Engineer: How does a nanobody grip a site that mixes charged side chains, exposed loop backbone and hydrophobic patches? The target is a bacterial superoxide dismutase.

Target sequence: MKILALERENPTAALRDFTPHLKAEAAAVWQLQQTGLLRQIDFNAEQHTAVLLLECDSKEQAEQVLGQMPLVQAGLIHFEIIPLAPYDGFARLFAQNSA

Starting nanobody: EVQLVESGGGLVQPGGSLRLSCAASGFTFSEYLMSWVRQAPGKGLEWVAVINKAGTKPDYVDSVKGRFTISRDNAKKSLYLQMNSLRAEDTAVYYCARVVRNPSSDDDILIDVRGQGTLVTVSS

Predicted complex (target, then binder):
Amino acid sequence: MKILALERENPTAALRDFTPHLKAEAAAVWQLQQTGLLRQIDFNAEQHTAVLLLECDSKEQAEQVLGQMPLVQAGLIHFEIIPLAPYDGFARLFAQNSA
Amino acid sequence: EVQLVESGGGLVQPGGSLRLSCAASGFTFSEYLMSWVRQAPGKGLEWVAVINKAGTKPDYVDSVKGRFTISRDNAKKSLYLQMNSLRAEDTAVYYCARVVRNPSSDDDILIDVRGQGTLVTVSS
């Protein structure tokens, strides 16, 4: 299933708390991409928080995988996890005309 | 529109105190790191202090530690700088700044928005 994950910074995190973890975080992101679980990663252009598109078996798998990320383990961020379904609105364009 | 309006600057003798205020509008204040930065005459911009979103973990440049206190009131959308034991070298225009964490640099910030500034002059 396709899952959108949005990085949320914990309000109690201090600026300098992030620095020691940033290389390990990038390495963990790289590993997720290499295993095929991470399909796309970008930053929110205004807040510079990560936006991840995952391909997982379930919301629970996404929670488990993201829970191992260094910044999550350090208590500095969490992810808002949004399971996605296909857009089905285009089917309306092909509905049979009954009249 | 995003706006940051500083106040509280003025002329003060060495050893004196001033309290700077910044009124924020046009954005969700509690979702951003906030900072004070300053520019002394003929000098570049210098970071002074930064505070986390919750207001619980301030950080300062070494030259002001123990003399300056940054704080915020998220309910009032306000940022403050209490400046004690002022010195001539603290003379500068002080800016309130909305900042974001720079993920590409160790302990660096990116200034997103800053105000027009308030002048602090420390002179006998």

Analyst: Every structure and binding effect here is computed, not measured. Numbering runs sequentially along each chain, without an antibody scheme. Edited residues belong to the binder, and the partners they contact belong to the target.

Engineer: What happens with Asn52→Lys and Asp106→His?

Analyst: Asn52 in CDR2 hydrogen-bonds to the Thr12 backbone, while Asp106 in CDR3 rests against Thr19 with a backbone hydrogen bond. Predicted affinity is far lower, and no reliable pose emerges. Lysine may be too long to replace asparagine, though either edit could be responsible.

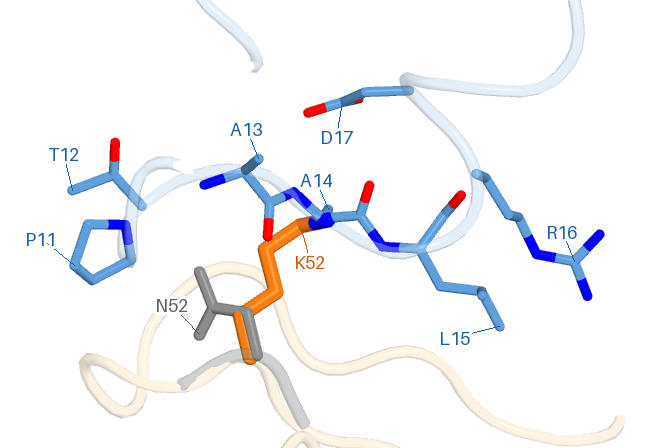
Asn52→Lys is overlaid on the parent pose near target Thr12, with the old side chain gray, the new orange and the target blue. These views use one predicted model apiece and draw its polar contacts as dashes; the text counts only contacts that most of the models share.

Engineer: And Lys57→Arg with Asp107→Glu?

Analyst: Lys57 in CDR2 touches Ala14 and forms a salt bridge with Asp17; Asp107 in CDR3 pairs with Arg16. Predicted affinity is about the same. Arginine keeps lysine's contacts, while Glu107 disengages. New contacts from binder Val50 to Leu15 and Val100 to His48 may compensate.

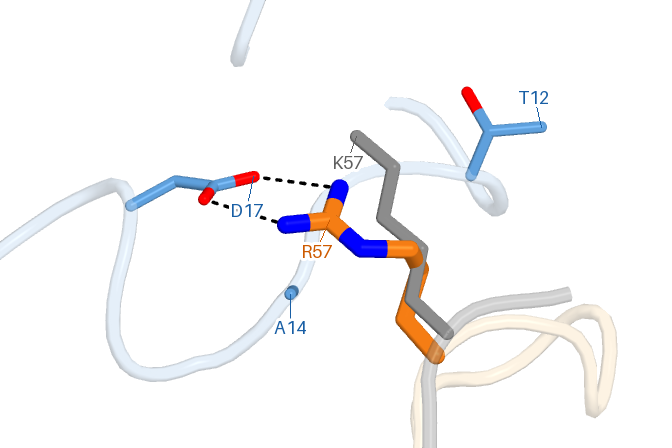
Lys57→Arg is shown beside target Thr12, Ala14 and Asp17.

Engineer: What about Glu31→Gly and Thr56→Gln?

Analyst: Glu31 in CDR1 only grazes Gln47, as Thr56 in CDR2 does Thr12. The variant has lower predicted affinity and cannot be placed confidently. Such faint contacts do not explain the drop.

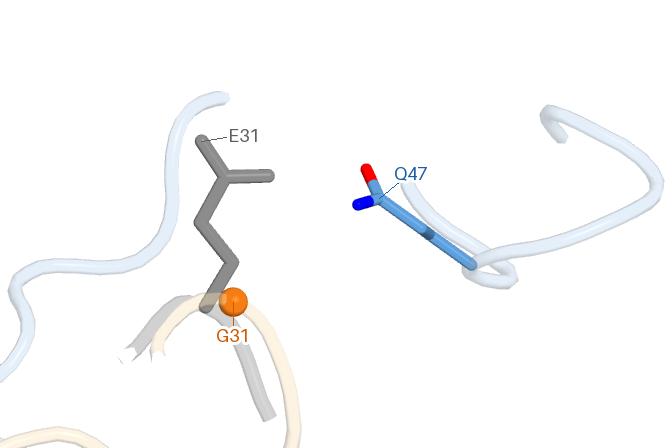
Glu31→Gly is shown near target Gln47.

Engineer: Tyr32→Asp with Asn52→Trp?

Analyst: Tyr32 in CDR1 lies against Gln47, and Asn52 bonds to Thr12. Predicted affinity is much lower, with no dependable pose. Tryptophan may crowd the target loop, and aspartate may repel target Glu46.

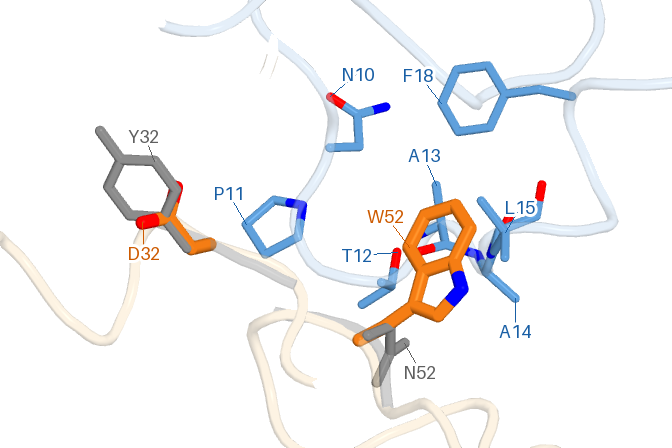
Asn52→Trp and Tyr32→Asp are overlaid on the parent pose, with target Asn10 through Leu15.

Engineer: How do Asp106→Ala and Asp107→Glu fare?

Analyst: These aspartates contact Thr19 and Arg16, respectively. Predicted affinity holds roughly steady. Ala106 still touches Thr19 without the hydrogen bond, Glu107 only brushes Leu15 and Thr19, and binder Pro103 gains Phe43. Neither aspartate seems essential.

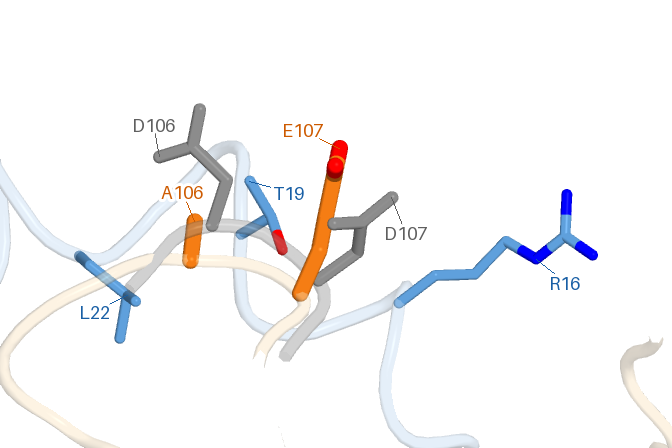
Asp106→Ala and Asp107→Glu appear with target Arg16, Thr19 and Leu22.

Engineer: And Pro103→Tyr with Asp106→Glu?

Analyst: Pro103 in CDR3 sits against His48, and Asp106 against Thr19. There is little change in predicted affinity. Tyr103 spans Leu22, Phe43 and His48, while binder Tyr32 gains Glu46 and Val100 gains His48. Glu106 leaves Thr19, perhaps offsetting those additions.

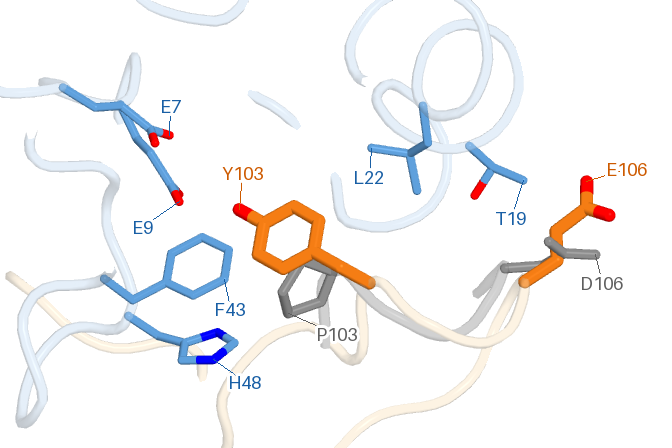
Pro103→Tyr and Asp106→Glu appear with target Thr19, Leu22, Phe43 and His48.

Engineer: What about Lys53→Pro with Asp106→Glu?

Analyst: Lys53 in CDR2 touches Pro11 and forms a salt bridge with Glu9; Asp106 holds Thr19. Predicted affinity is higher, so this becomes the parent sequence. Pro53 keeps only Pro11, Glu106 touches Thr19, and binder Arg101 loses its bridge to Glu7. The benefit may come from resettling, as binder Asn52, Val100 and Pro103 gain Ala14, His48 and Phe43, respectively.

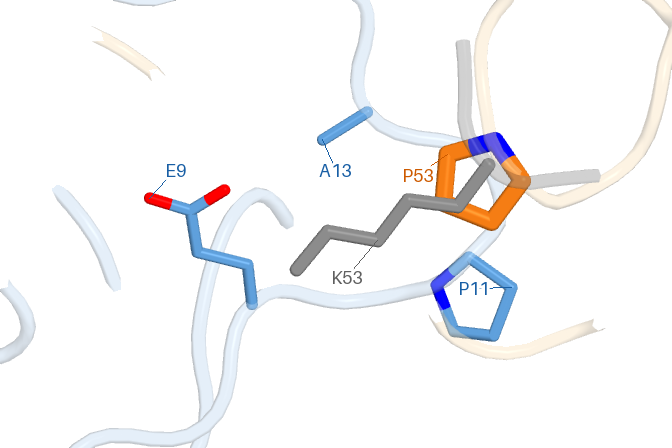
Lys53→Pro is shown beside target Glu9, Pro11 and Ala13.

Engineer: Then Leu33→Tyr with Pro53→Lys?

Analyst: Leu33 in CDR1 has no lasting contact, and Pro53 touches Pro11. The pair gives higher predicted affinity and is carried forward. Tyr33 hydrogen-bonds to the Ala13 backbone and covers Ala14 and Leu15. Lys53 recovers Glu9 and adds a backbone hydrogen bond with Pro11, while Arg101 regains Glu7. Together these probably outweigh lost packing at binder positions 52, 106 and 107.

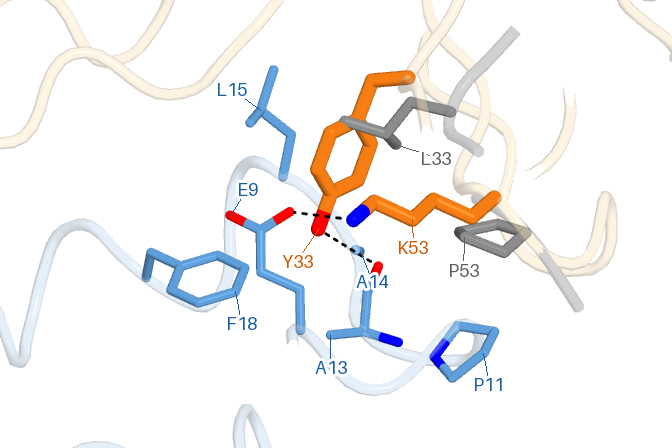
Leu33→Tyr and Pro53→Lys appear with target Glu9, Pro11, Ala13 and Leu15.

Engineer: Val100→Glu and Ile109→Val?

Analyst: In CDR3, Val100 nestles against Gln47 and His48, and Ile109 against Leu15. Predicted affinity comes out lower. Val109 keeps Leu15 and Tyr33 gains a bond to Glu9, but Glu100 merely skims Glu46 and His48. An acid beside target Glu46 is plausibly unfavorable.

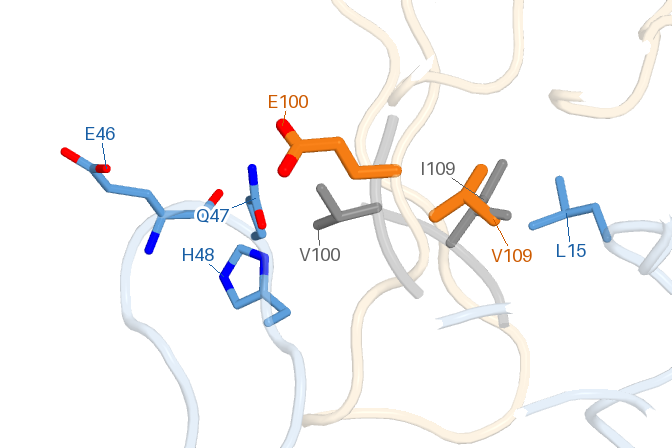
Val100→Glu and Ile109→Val appear with target Leu15, Glu46, Gln47 and His48.

Engineer: What do Tyr33→Leu and Lys57→Glu do?

Analyst: Tyr33 holds Ala13 through Leu15; Lys57 bonds to the Thr12 backbone and touches Ala14. They lower predicted affinity when replaced this way. Leu33 scarcely reaches Leu15, and Glu57 pairs with Arg16 while binder Asp59 loses that bridge. Lost hydrogen bonds to the target loop probably outweigh the contacts gained elsewhere.

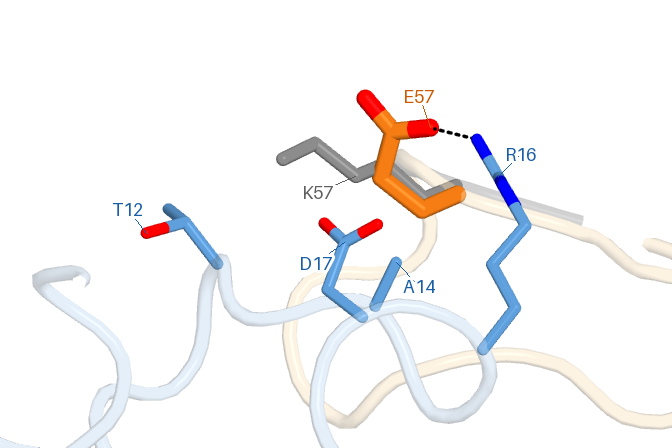
Lys57→Glu is shown among target Thr12, Ala14, Arg16 and Asp17.

Engineer: And Tyr32→Phe with Asp112→Ser?

Analyst: Tyr32 leans on Gln47, and Asp112 in CDR3 grazes Glu46. With higher predicted affinity, this variant becomes the parent sequence. Phe32 contacts both Glu46 and Gln47, while Ser112 has no stable partner. Better ring packing or less repulsion from Glu46 could explain it.

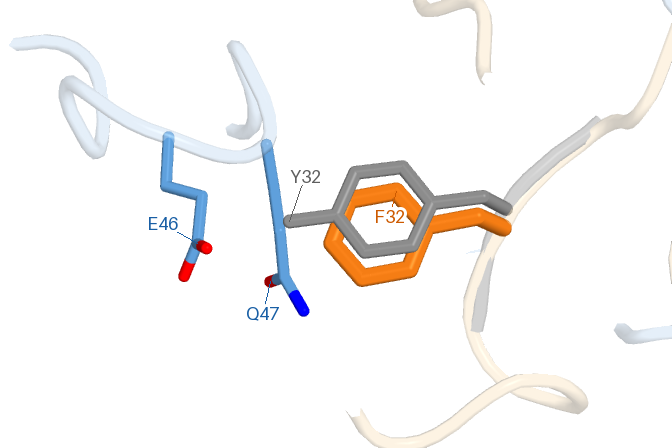
Tyr32→Phe is shown beside target Glu46 and Gln47.

Engineer: How about Tyr33→His with Val100→Gly?

Analyst: Tyr33 holds Ala13 through Leu15, and Val100 meets Gln47 and His48. Predicted affinity is essentially unchanged, so the parent sequence stays. His33 keeps Ala14 and Leu15 and hydrogen-bonds to Glu9, perhaps balancing contacts lost at Gly100 and elsewhere.

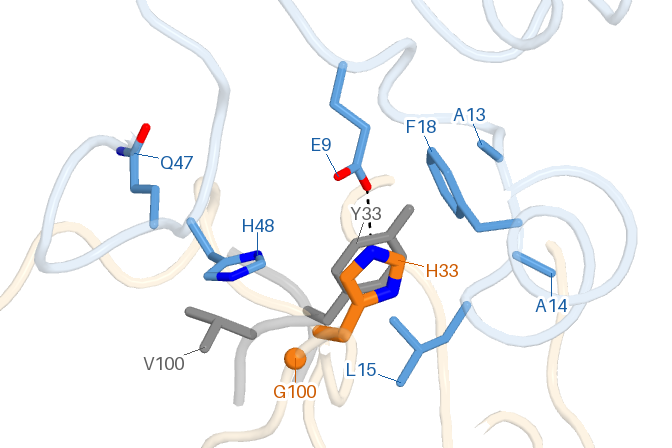
Tyr33→His and Val100→Gly appear with target Glu9, Leu15, Gln47 and His48.

Engineer: Asn52→His with Arg101→Tyr?

Analyst: Asn52 bonds to Thr12, while Arg101 in CDR3 bridges Glu7 and Glu9 and touches Phe18. Far lower affinity is predicted, without a trustworthy pose. Tyrosine cannot replace those salt bridges, but histidine may share the blame.

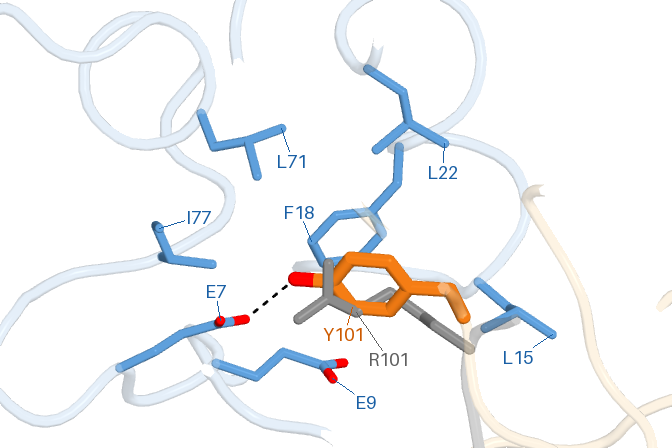
Arg101→Tyr is shown among target Glu7, Glu9, Leu15 and Phe18.

Engineer: What about Arg98→Leu and Glu106→Phe?

Analyst: Arg98 in CDR3 forms a salt bridge with Glu46, and Glu106 contacts Thr19. Predicted affinity is sharply lower. Leu98 loses touch with the target, and Phe106 shifts to Leu22 and Lys23. The missing bridge, the shift or both may be responsible.

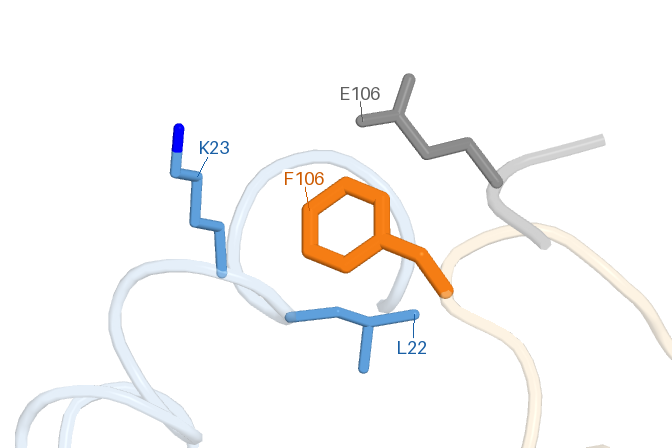
Glu106→Phe appears near target Leu22 and Lys23, with the parent overlaid on the new pose.

Engineer: And Asn52→Gly with Ala54→Arg?

Analyst: Asn52 bonds to Thr12; Ala54 in CDR2 touches Pro11 and Thr12, bonding backbone to backbone with Pro11. Here predicted affinity is lower. Gly52 disengages, and although Arg54 retains the packing, both it and Lys53 lose their backbone bonds to Pro11. The two loops probably fit less closely.

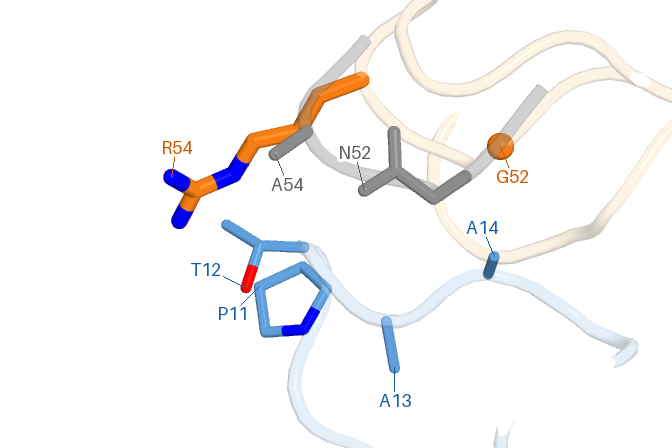
Ala54→Arg and Asn52→Gly appear with target Pro11 through Ala14.

Engineer: Tyr33→Asn with Lys53→Ile?

Analyst: Tyr33 holds Ala13 through Leu15, and Lys53 engages Glu9 and Pro11. The result is lower predicted affinity. Asn33 bonds to Glu9 and touches Leu15, while Ile53 only rests on Pro11. Lost backbone bonds and ring packing may matter more than the salt bridge, which the proline variant also lacks.

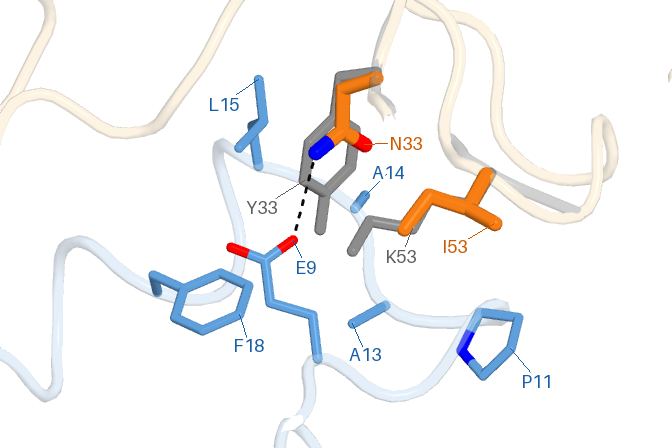
Tyr33→Asn and Lys53→Ile appear with target Glu9, Pro11, Ala14 and Leu15.

Engineer: What happens with Tyr33→His and Asn52→Gly?

Analyst: The old side chains bond to the backbone of Ala13 and Thr12, respectively. Predicted affinity is far lower. His33 again contacts Glu9, Ala14 and Leu15, but Gly52 only brushes Ala13, Lys53 loses its Pro11 backbone bond, and Val100 leaves Gln47. Histidine is tolerated in the variant retaining Asn52, so losing both side-chain bonds to this loop may be especially costly.

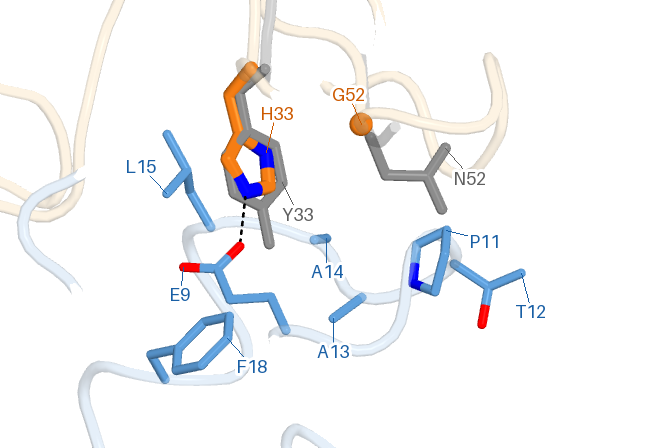
Tyr33→His and Asn52→Gly appear with target Glu9 and Pro11 through Leu15.

Engineer: Which sequence is best overall?

Analyst: The one carrying Tyr32→Phe, Leu33→Tyr, Asp106→Glu and Asp112→Ser. Its predicted affinity is far higher than the starting nanobody's, with moderate confidence in the interface.

Its sequence is: EVQLVESGGGLVQPGGSLRLSCAASGFTFSEFYMSWVRQAPGKGLEWVAVINKAGTKPDYVDSVKGRFTISRDNAKKSLYLQMNSLRAEDTAVYYCARVVRNPSSEDDILISVRGQGTLVTVSS

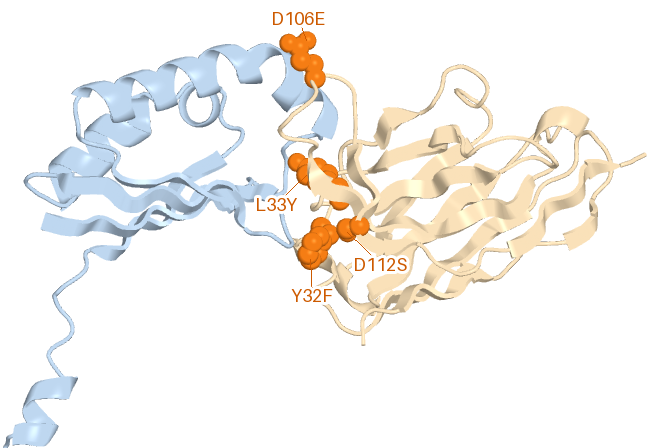
The whole complex shows the target in pale blue, the binder in pale orange and the changed side chains as orange spheres.

Engineer: So what does this target want from a binder?

Analyst: The predictions favor hydrogen bonds to the target backbone from Pro11 to Ala13, supplied by binder Asn52, Tyr33, Lys57 and the backbone of Lys53 and a small Ala54. They favor complementary charges around that loop: Arg101 and Lys53 toward the Glu7 and Glu9 patch, Arg98 toward Glu46, a basic residue at 57 toward Asp17, and Asp59 toward Arg16. Binder Phe32, Val100, Pro103 and Ile109 add nonpolar packing, while positions 103, 106 and 107 allow some variation.

Because the edits come in pairs, individual roles remain inferences. Still, the predictions argue against replacing Asn52, removing the arginines at 98 and 101, or putting acids at binder positions 32, 57 and 100.